# Fitting a minibinder to a Brassica pectinesterase inhibitor domain

The surface we looked at was a mostly helical face of a Brassica pectinesterase inhibitor domain-containing protein, with a hydrophobic patch among polar and charged side chains. A 91-residue minibinder covered it with its second and third helices.

The target: MALAISQAEKTAVFVDETAKKDPTLKASFTECHKAYLAVVADLKSANVKLKLSPDTAHYDVRASNDKIRRVAELVGTNSDTASTTLKEMTMQMEKLLDLAAGAADAVDDDDENIHRRV

The starting binder: SFKKKSKEELVEIVEKGRKEFEKNINSDEKELVKVFMKGQNVLMLMDISESLSEESKKKIDKISLKMPFALVGDKEEVLELFDEVIEVIKN

In silico complex, binder last:
């Protein structure tokens, strides 16, 4: 969970600063920034819930996937370096969210292999 | 496991990522970004290392934050940032 939150926070910074610097990307990247801020909030909520109610944590992680798919749609077919980089970072976020969902389902997990085999 | 790797092994992995990025710096954009992401993933995994101090992990985290900005702006800076990570690991 911590790796996914950290990556979402770094991606949010990249998107926000890019939107401020590049007028041609401002509209799309502003919406992507809103999506990534929502992902950060969802994952922080899920992280708290893992100890109290793992089923609700899983739901928050799945809700984050929908927001991540929206980012892919918002950048669309853009071919500039910043959009291409955001697409790849977003694909990596999907992988991290899948691992986080798996961890929420695996309550008795003394083996950290899931976090390392990406 | 990545968690158990020595500092020397971590340096070798980062050096490999640097060499691959340098080799592809003139490749098409999609390929360069994919190679870049492999390096970024290595830096992300440093957070779980047992060989690195928390101070070193924080420094690598700050360098990792700069990487996508360098990729968009000045690709040669990406190589310099990899070199900074290597120096942080070596102390």
């Amino acid at each position: 969970m911590a790796l996914a939150i950290s990556q979402a926070e770094k991606t949010a910074v990249f998107v926000d600063e890019t939107a401020k610097k590049d007028p041609t990307l401002k509209a799309s990247f502003t919406e992507c920034h809103k999506a990534y801020l929502a992902v950060v909030a969802d994952l922080k909520s899920a992280n708290v819930k893992l100890k109290l109610s793992p089923d609700t944590a899983h739901y928050d992680v799945r809700a984050s996937n929908d927001k991540i798919r929206r980012v892919a749609e918002l950048v669309g077919t853009n071919s500039d370096t910043a959009s291409t980089t955001l697409k790849e970072m977003t694909m990596q976020m999907e992988k991290l969210l899948d691992l986080a969902a798996g961890a929420a389902d695996a309550v008795d997990d003394d083996d950290e292999n899931i976090h390392r085999r990406v | 496991s990545f968690k158990k790797k020595s500092k020397e092994e971590l340096v070798e992995i980062v050096e490999k990522g640097r060499k691959e990025f340098e080799k592809n710096i003139n490749s098409d954009e999609k390929e360069l970004v994919k190679v870049f992401m492999k390096g970024q993933n290595v830096l992300m995994l440093m957070d779980i290392s047992e060989s690195l101090s928390e101070e070193s992990k924080k420094k690598i985290d700050k360098i990792s934050l700069k990487m996508p900005f360098a990729l968009v702006g000045d690709k040669e800076e990406v190589l310099e940032l990899f070199d900074e990570v290597i120096e942080v690991i070596k102390n």

Every structure and binding outcome here was computed, and none was measured. Mutations were always made in the binder, on the running best, and the residues they touched were the target's.

## L65->A + L71->S

We began on helix 3, where L65 lay against the target's K10 and V13, and L71 against T85. Following these mutations, predicted binding was far worse than for the starting design. A65 no longer reached V13, and S71 only grazed T81 and T85. Lost hydrophobic contact was the likely cost, though either mutation could have been responsible.

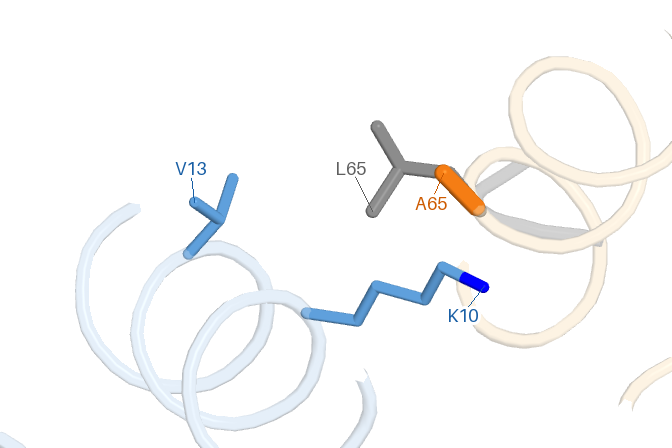
L65->A near target K10 and V13, with the old side chain gray, the new one orange and target residues blue. The close-ups each come from a single predicted structure, whose polar contacts are dashed; the text follows the consensus of the predictions, so the two can differ.

## K30->E

K30, on helix 2, only brushed the target's T84. The computed verdict on reversing its charge was neutral. E30 was just as peripheral, which probably explained the tolerance.

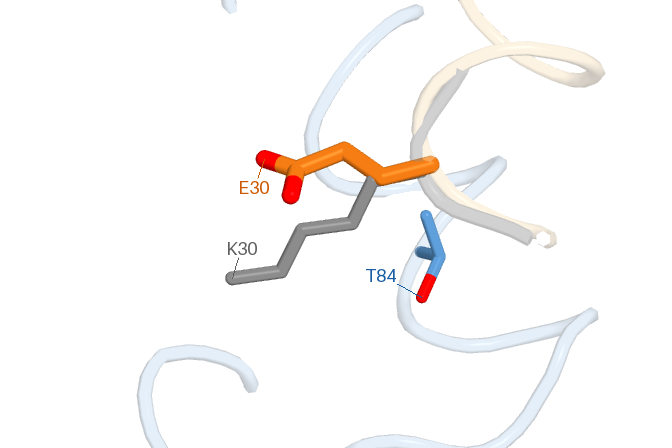
K30->E beside target T84.

## D47->E + L65->K

D47 skimmed the target's L3, while L65 covered K10 and V13. With both replaced, binding was expected to weaken. E47 settled against L3, but K65 lost V13, and the binder's D61 lost its salt bridge to K10. A lysine beside a lysine was plausibly a poor substitute for leucine packing.

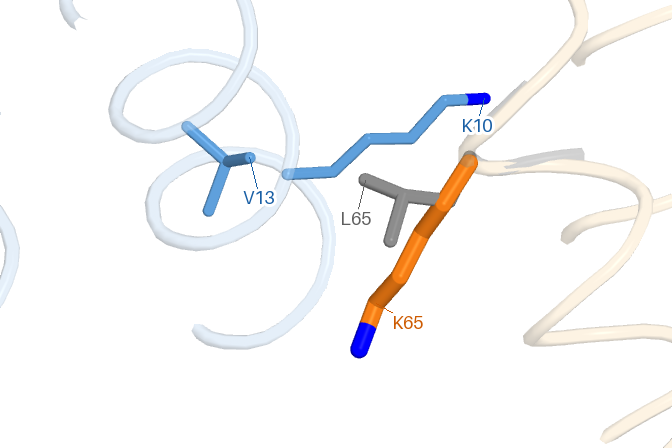
L65->K near target K10 and V13.

## E29->L + N41->Y + M44->N + D61->E

E29 hydrogen-bonded to the target's T81 and N41 to Q92; M44 rested on Q7 and L96, and D61 paired with K10. Once all four changed, the design became a weaker binder in the model. Those polar links and the methionine's packing disappeared, although N44 gained a hydrogen bond to K10. No single mutation could be blamed.

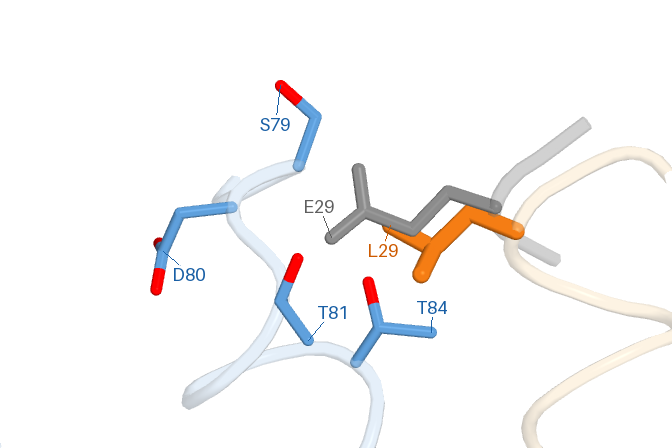
E29->L near target S79, D80, T81 and T84.

## K3->D + I48->W + P68->L + V72->W

K3 and I48 just reached the target's E112 and L3, respectively. P68 sat against F14 and M89, and V72 against F14, T81 and A82. The model said this set weakened the interface drastically, and it could not place the binder reliably. Crowding around F14 was one possible cause.

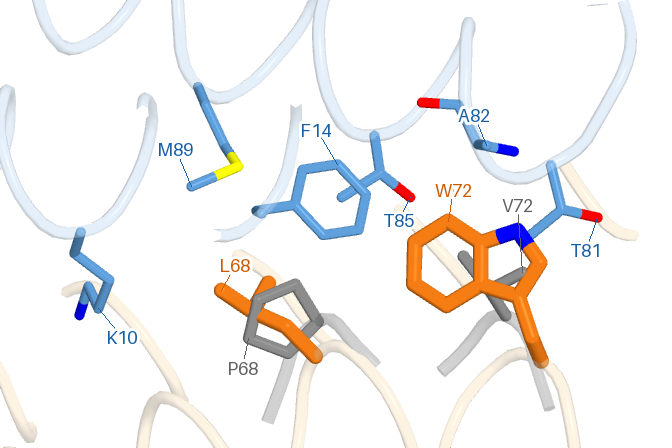
V72->W and P68->L amid target K10, F14, T81, A82, T85 and M89.

## Q40->Y

Q40, on helix 2, had no lasting contact with the target. So, this variant versus the running best: it was predicted to bind tighter, and we carried it forward. Y40 reached the target's M89, probably extending the hydrophobic contact, while the binder's M44 shifted from L96 to K10.

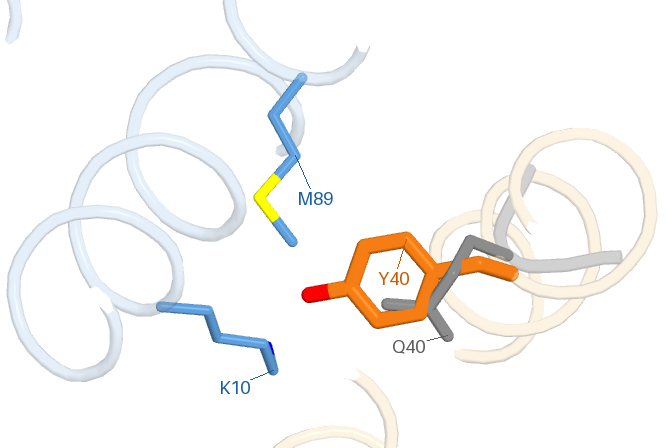
Q40->Y near target K10 and M89.

## E50->D + P68->L

E50 sat in a loop without a regular partner, and P68 touched the target's F14 and M89. Following the pair, modelled binding was worse than for the running best. D50 stayed unengaged, and L68 kept both partners while adding K10, which the binder's M44 lost. The contacts gave no clear explanation, though leucine may have fitted less neatly than compact proline.

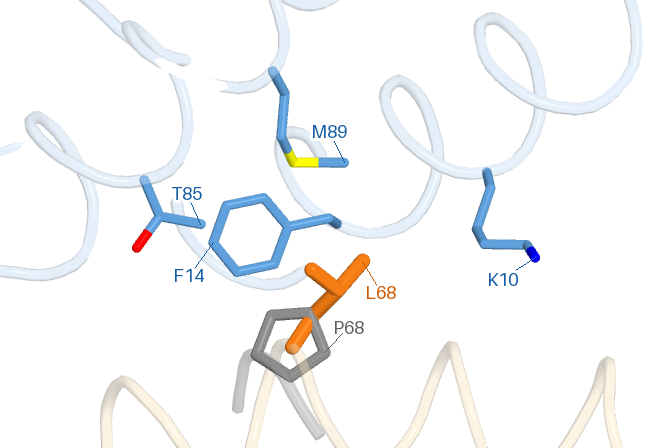
P68->L among target K10, F14, T85 and M89.

## V33->A + L71->I

V33 spanned the target's T84, T85 and E88, and L71 also met T85. The predicted verdict was a loss. I71 kept T85, but A33 let go of it, and the binder's E29 lost its hydrogen bond to the T81 backbone. Alanine may have been too short.

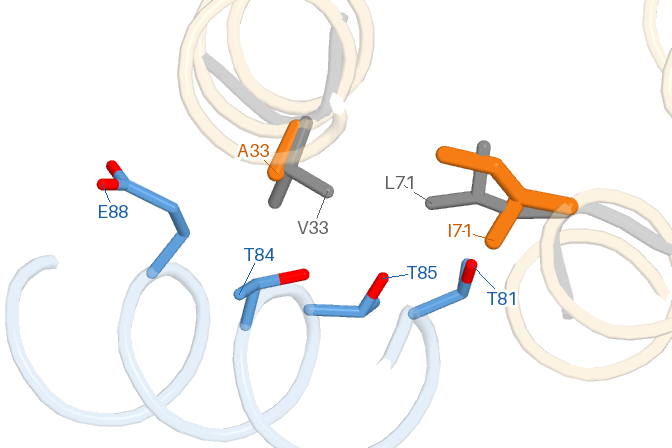
V33->A and L71->I near target T81, T84, T85 and E88, with the old binder overlaid on the new pose.

## N41->K + L65->N

N41 leaned on the target's Q92, and L65 on K10 and V13. When both were replaced, binding was expected to weaken sharply. K41 brought a positive charge near the target's K95, and N65 traded its packing for a hydrogen bond to K10. Repulsion and lost hydrophobic contact could both have contributed.

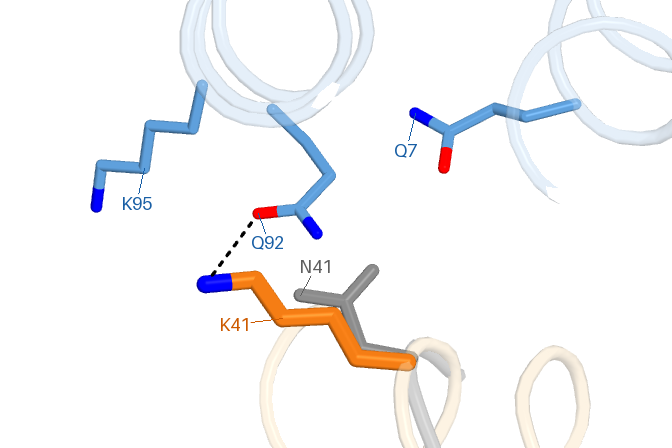
N41->K near target Q7, Q92 and K95.

## E29->P

E29 touched the target's D80 and hydrogen-bonded to T81, including its backbone. With proline there, the predicted binding was about the same. P29 merely brushed T81, so those bonds were apparently dispensable. We kept the running best.

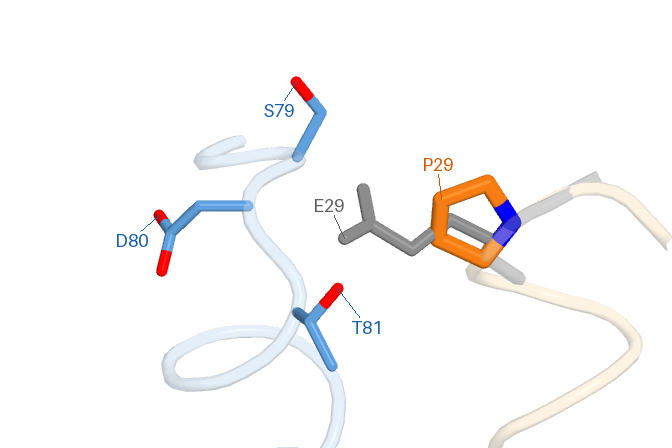
E29->P beside target S79, D80 and T81.

## K34->R

K34 rested against the target's E88. The model said arginine left binding essentially intact. R34 had no stable partner, suggesting that this contact contributed little.

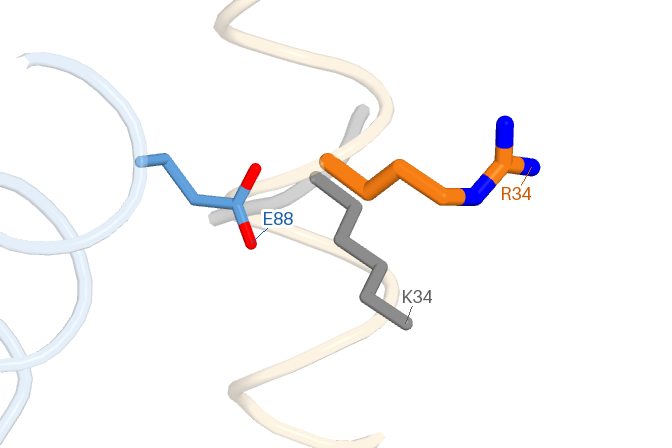
K34->R near target E88.

## D61->G

D61 formed the salt bridge with the target's K10. Set against the running best, the variant was predicted to bind about equally. G61 hardly reached K10, while the binder's I48 gained contact with L3. Perhaps water competed for the charges, making the bridge worth little.

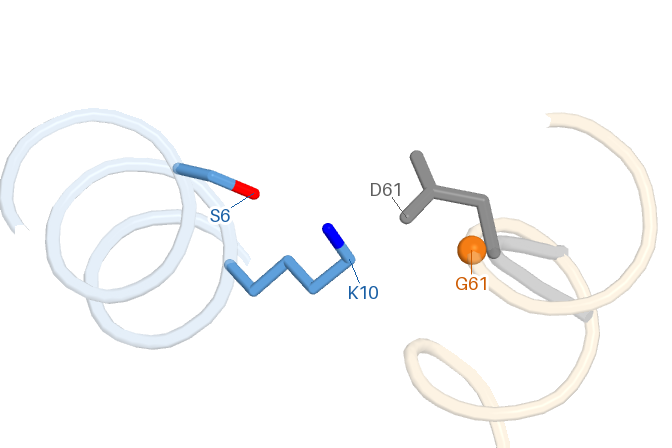
D61->G near target S6 and K10.

## K34->E + N41->L + L45->V + F69->M

K34 met the target's E88, N41 met Q92, and L45 grazed L3; F69 covered V13, F14 and E17. Following these mutations, predicted binding was worse. L41 and V45 kept their partners, but E34 faced the like charge of E88, and M69 exchanged V13 for K21. Repulsion or the missing aromatic ring might have been responsible.

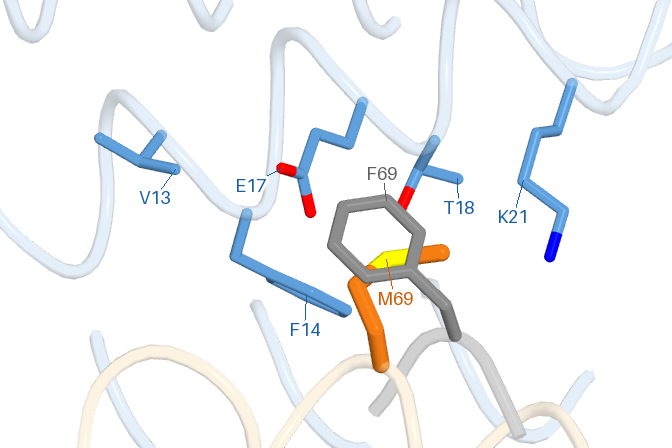
F69->M near target V13, F14, E17, T18 and K21.

## E29->P + D47->L + S64->A + L71->V

E29 bonded to the target's T81, D47 had no consistent partner, S64 skimmed K10, and L71 lay on T85. The computed verdict was a gain, and all four went forward. L47 now rested on the target's A2 and L3, and A64 on K10, while P29 and V71 made only light contacts. Since proline alone had been neutral, the added nonpolar packing was a plausible, unproven explanation.

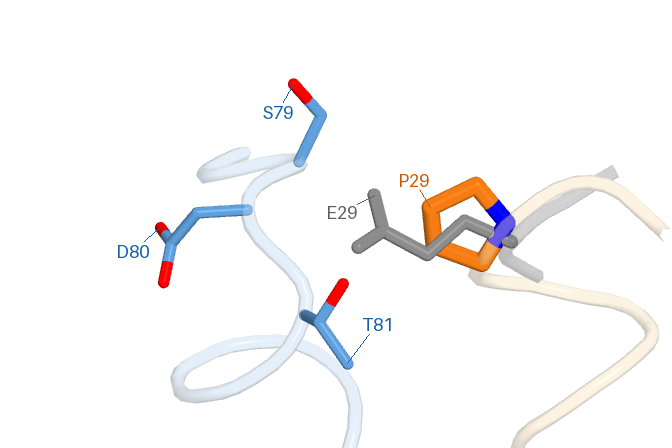
E29->P beside target S79, D80 and T81.

## Y40->M

Y40 lay against the target's M89. With methionine in its place, binding was expected to stay about level. M40 lost M89 and only brushed K10, while the binder's M44 picked up S6. Evidently neither the ring nor its M89 contact was essential, and a large, mostly nonpolar side chain may have sufficed. Tyrosine stayed.

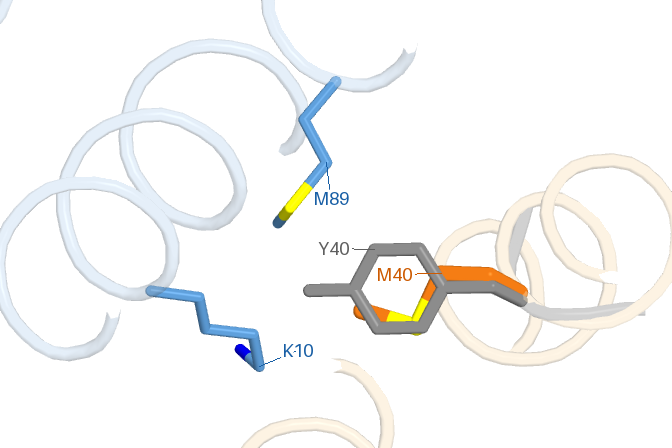
Y40->M near target K10 and M89.

## Y40->D

Again we started from Y40 against the target's M89. Once aspartate was introduced, the design became a far weaker binder in the model, with no dependable placement. A short, charged side chain probably suited this partly hydrophobic spot poorly.

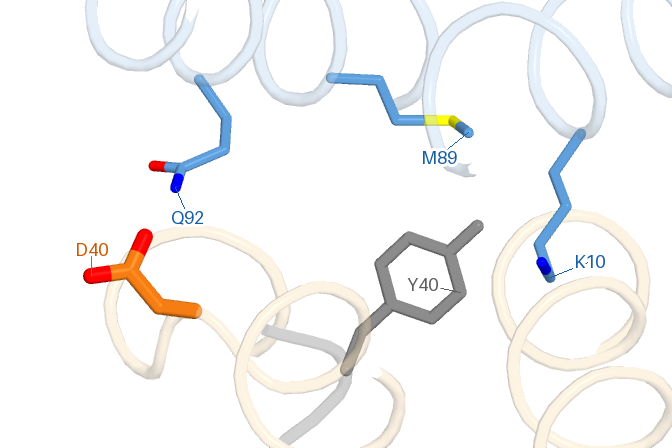
Y40->D near target K10, M89 and Q92, with the variant overlaid on the earlier design's pose.

## V33->T + I48->Q

V33 touched the target's T84, T85 and E88, and I48 touched L3. The model said the pair strengthened the interface, and both were kept. T33 held on to T84 and T85 and added a hydrogen bond to T84, as did the backbone of the binder's P29. Q48 eased away from L3, which the binder's M44 now reached. Threonine plausibly helped by combining valine's shape with a hydroxyl, although it was never tried alone.

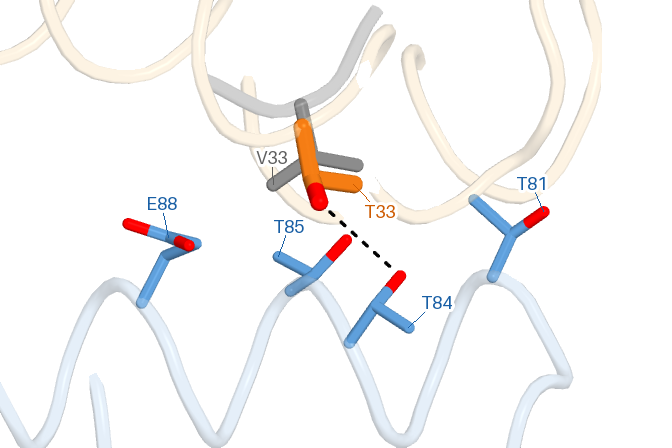
V33->T among target T81, T84, T85 and E88.

## What the predictions favored

That last variant was the best overall, predicted to bind far better than the start, with a confidently modelled interface.

Its sequence: SFKKKSKEELVEIVEKGRKEFEKNINSDPKELTKVFMKGYNVLMLMLQSESLSEESKKKIDKIALKMPFAVVGDKEEVLELFDEVIEVIKN

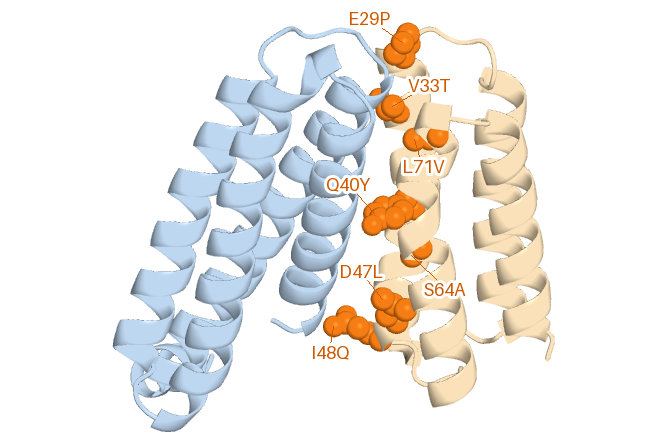
The final complex, with the target pale blue, the binder pale orange and side chains that differ from the start as orange spheres.

So what did this target want? The predictions favored a hydrophobic center, with binder L65, P68, F69 and V72 covering the target's K10, V13, F14 and M89. On helix 2, binder M37, N41 and M44 kept up contact with the target's M89, Q92 and Q7, respectively. Position 40 did well with tyrosine or methionine, and the final Y40 also hydrogen-bonded to the target's Q7.

Around that center, the favored design had threonine at 33 bonding to the target's T84, alanine at 64 against K10, and leucine at 47, though these arrived alongside other mutations. The charges at binder positions 29, 30 and 61 appeared negotiable.

The predictions argued most directly against aspartate at 40. From combined mutations, they also cautioned against small or polar residues at 65, extra bulk at 68 and 72, and like charges facing the target's E88 or K95.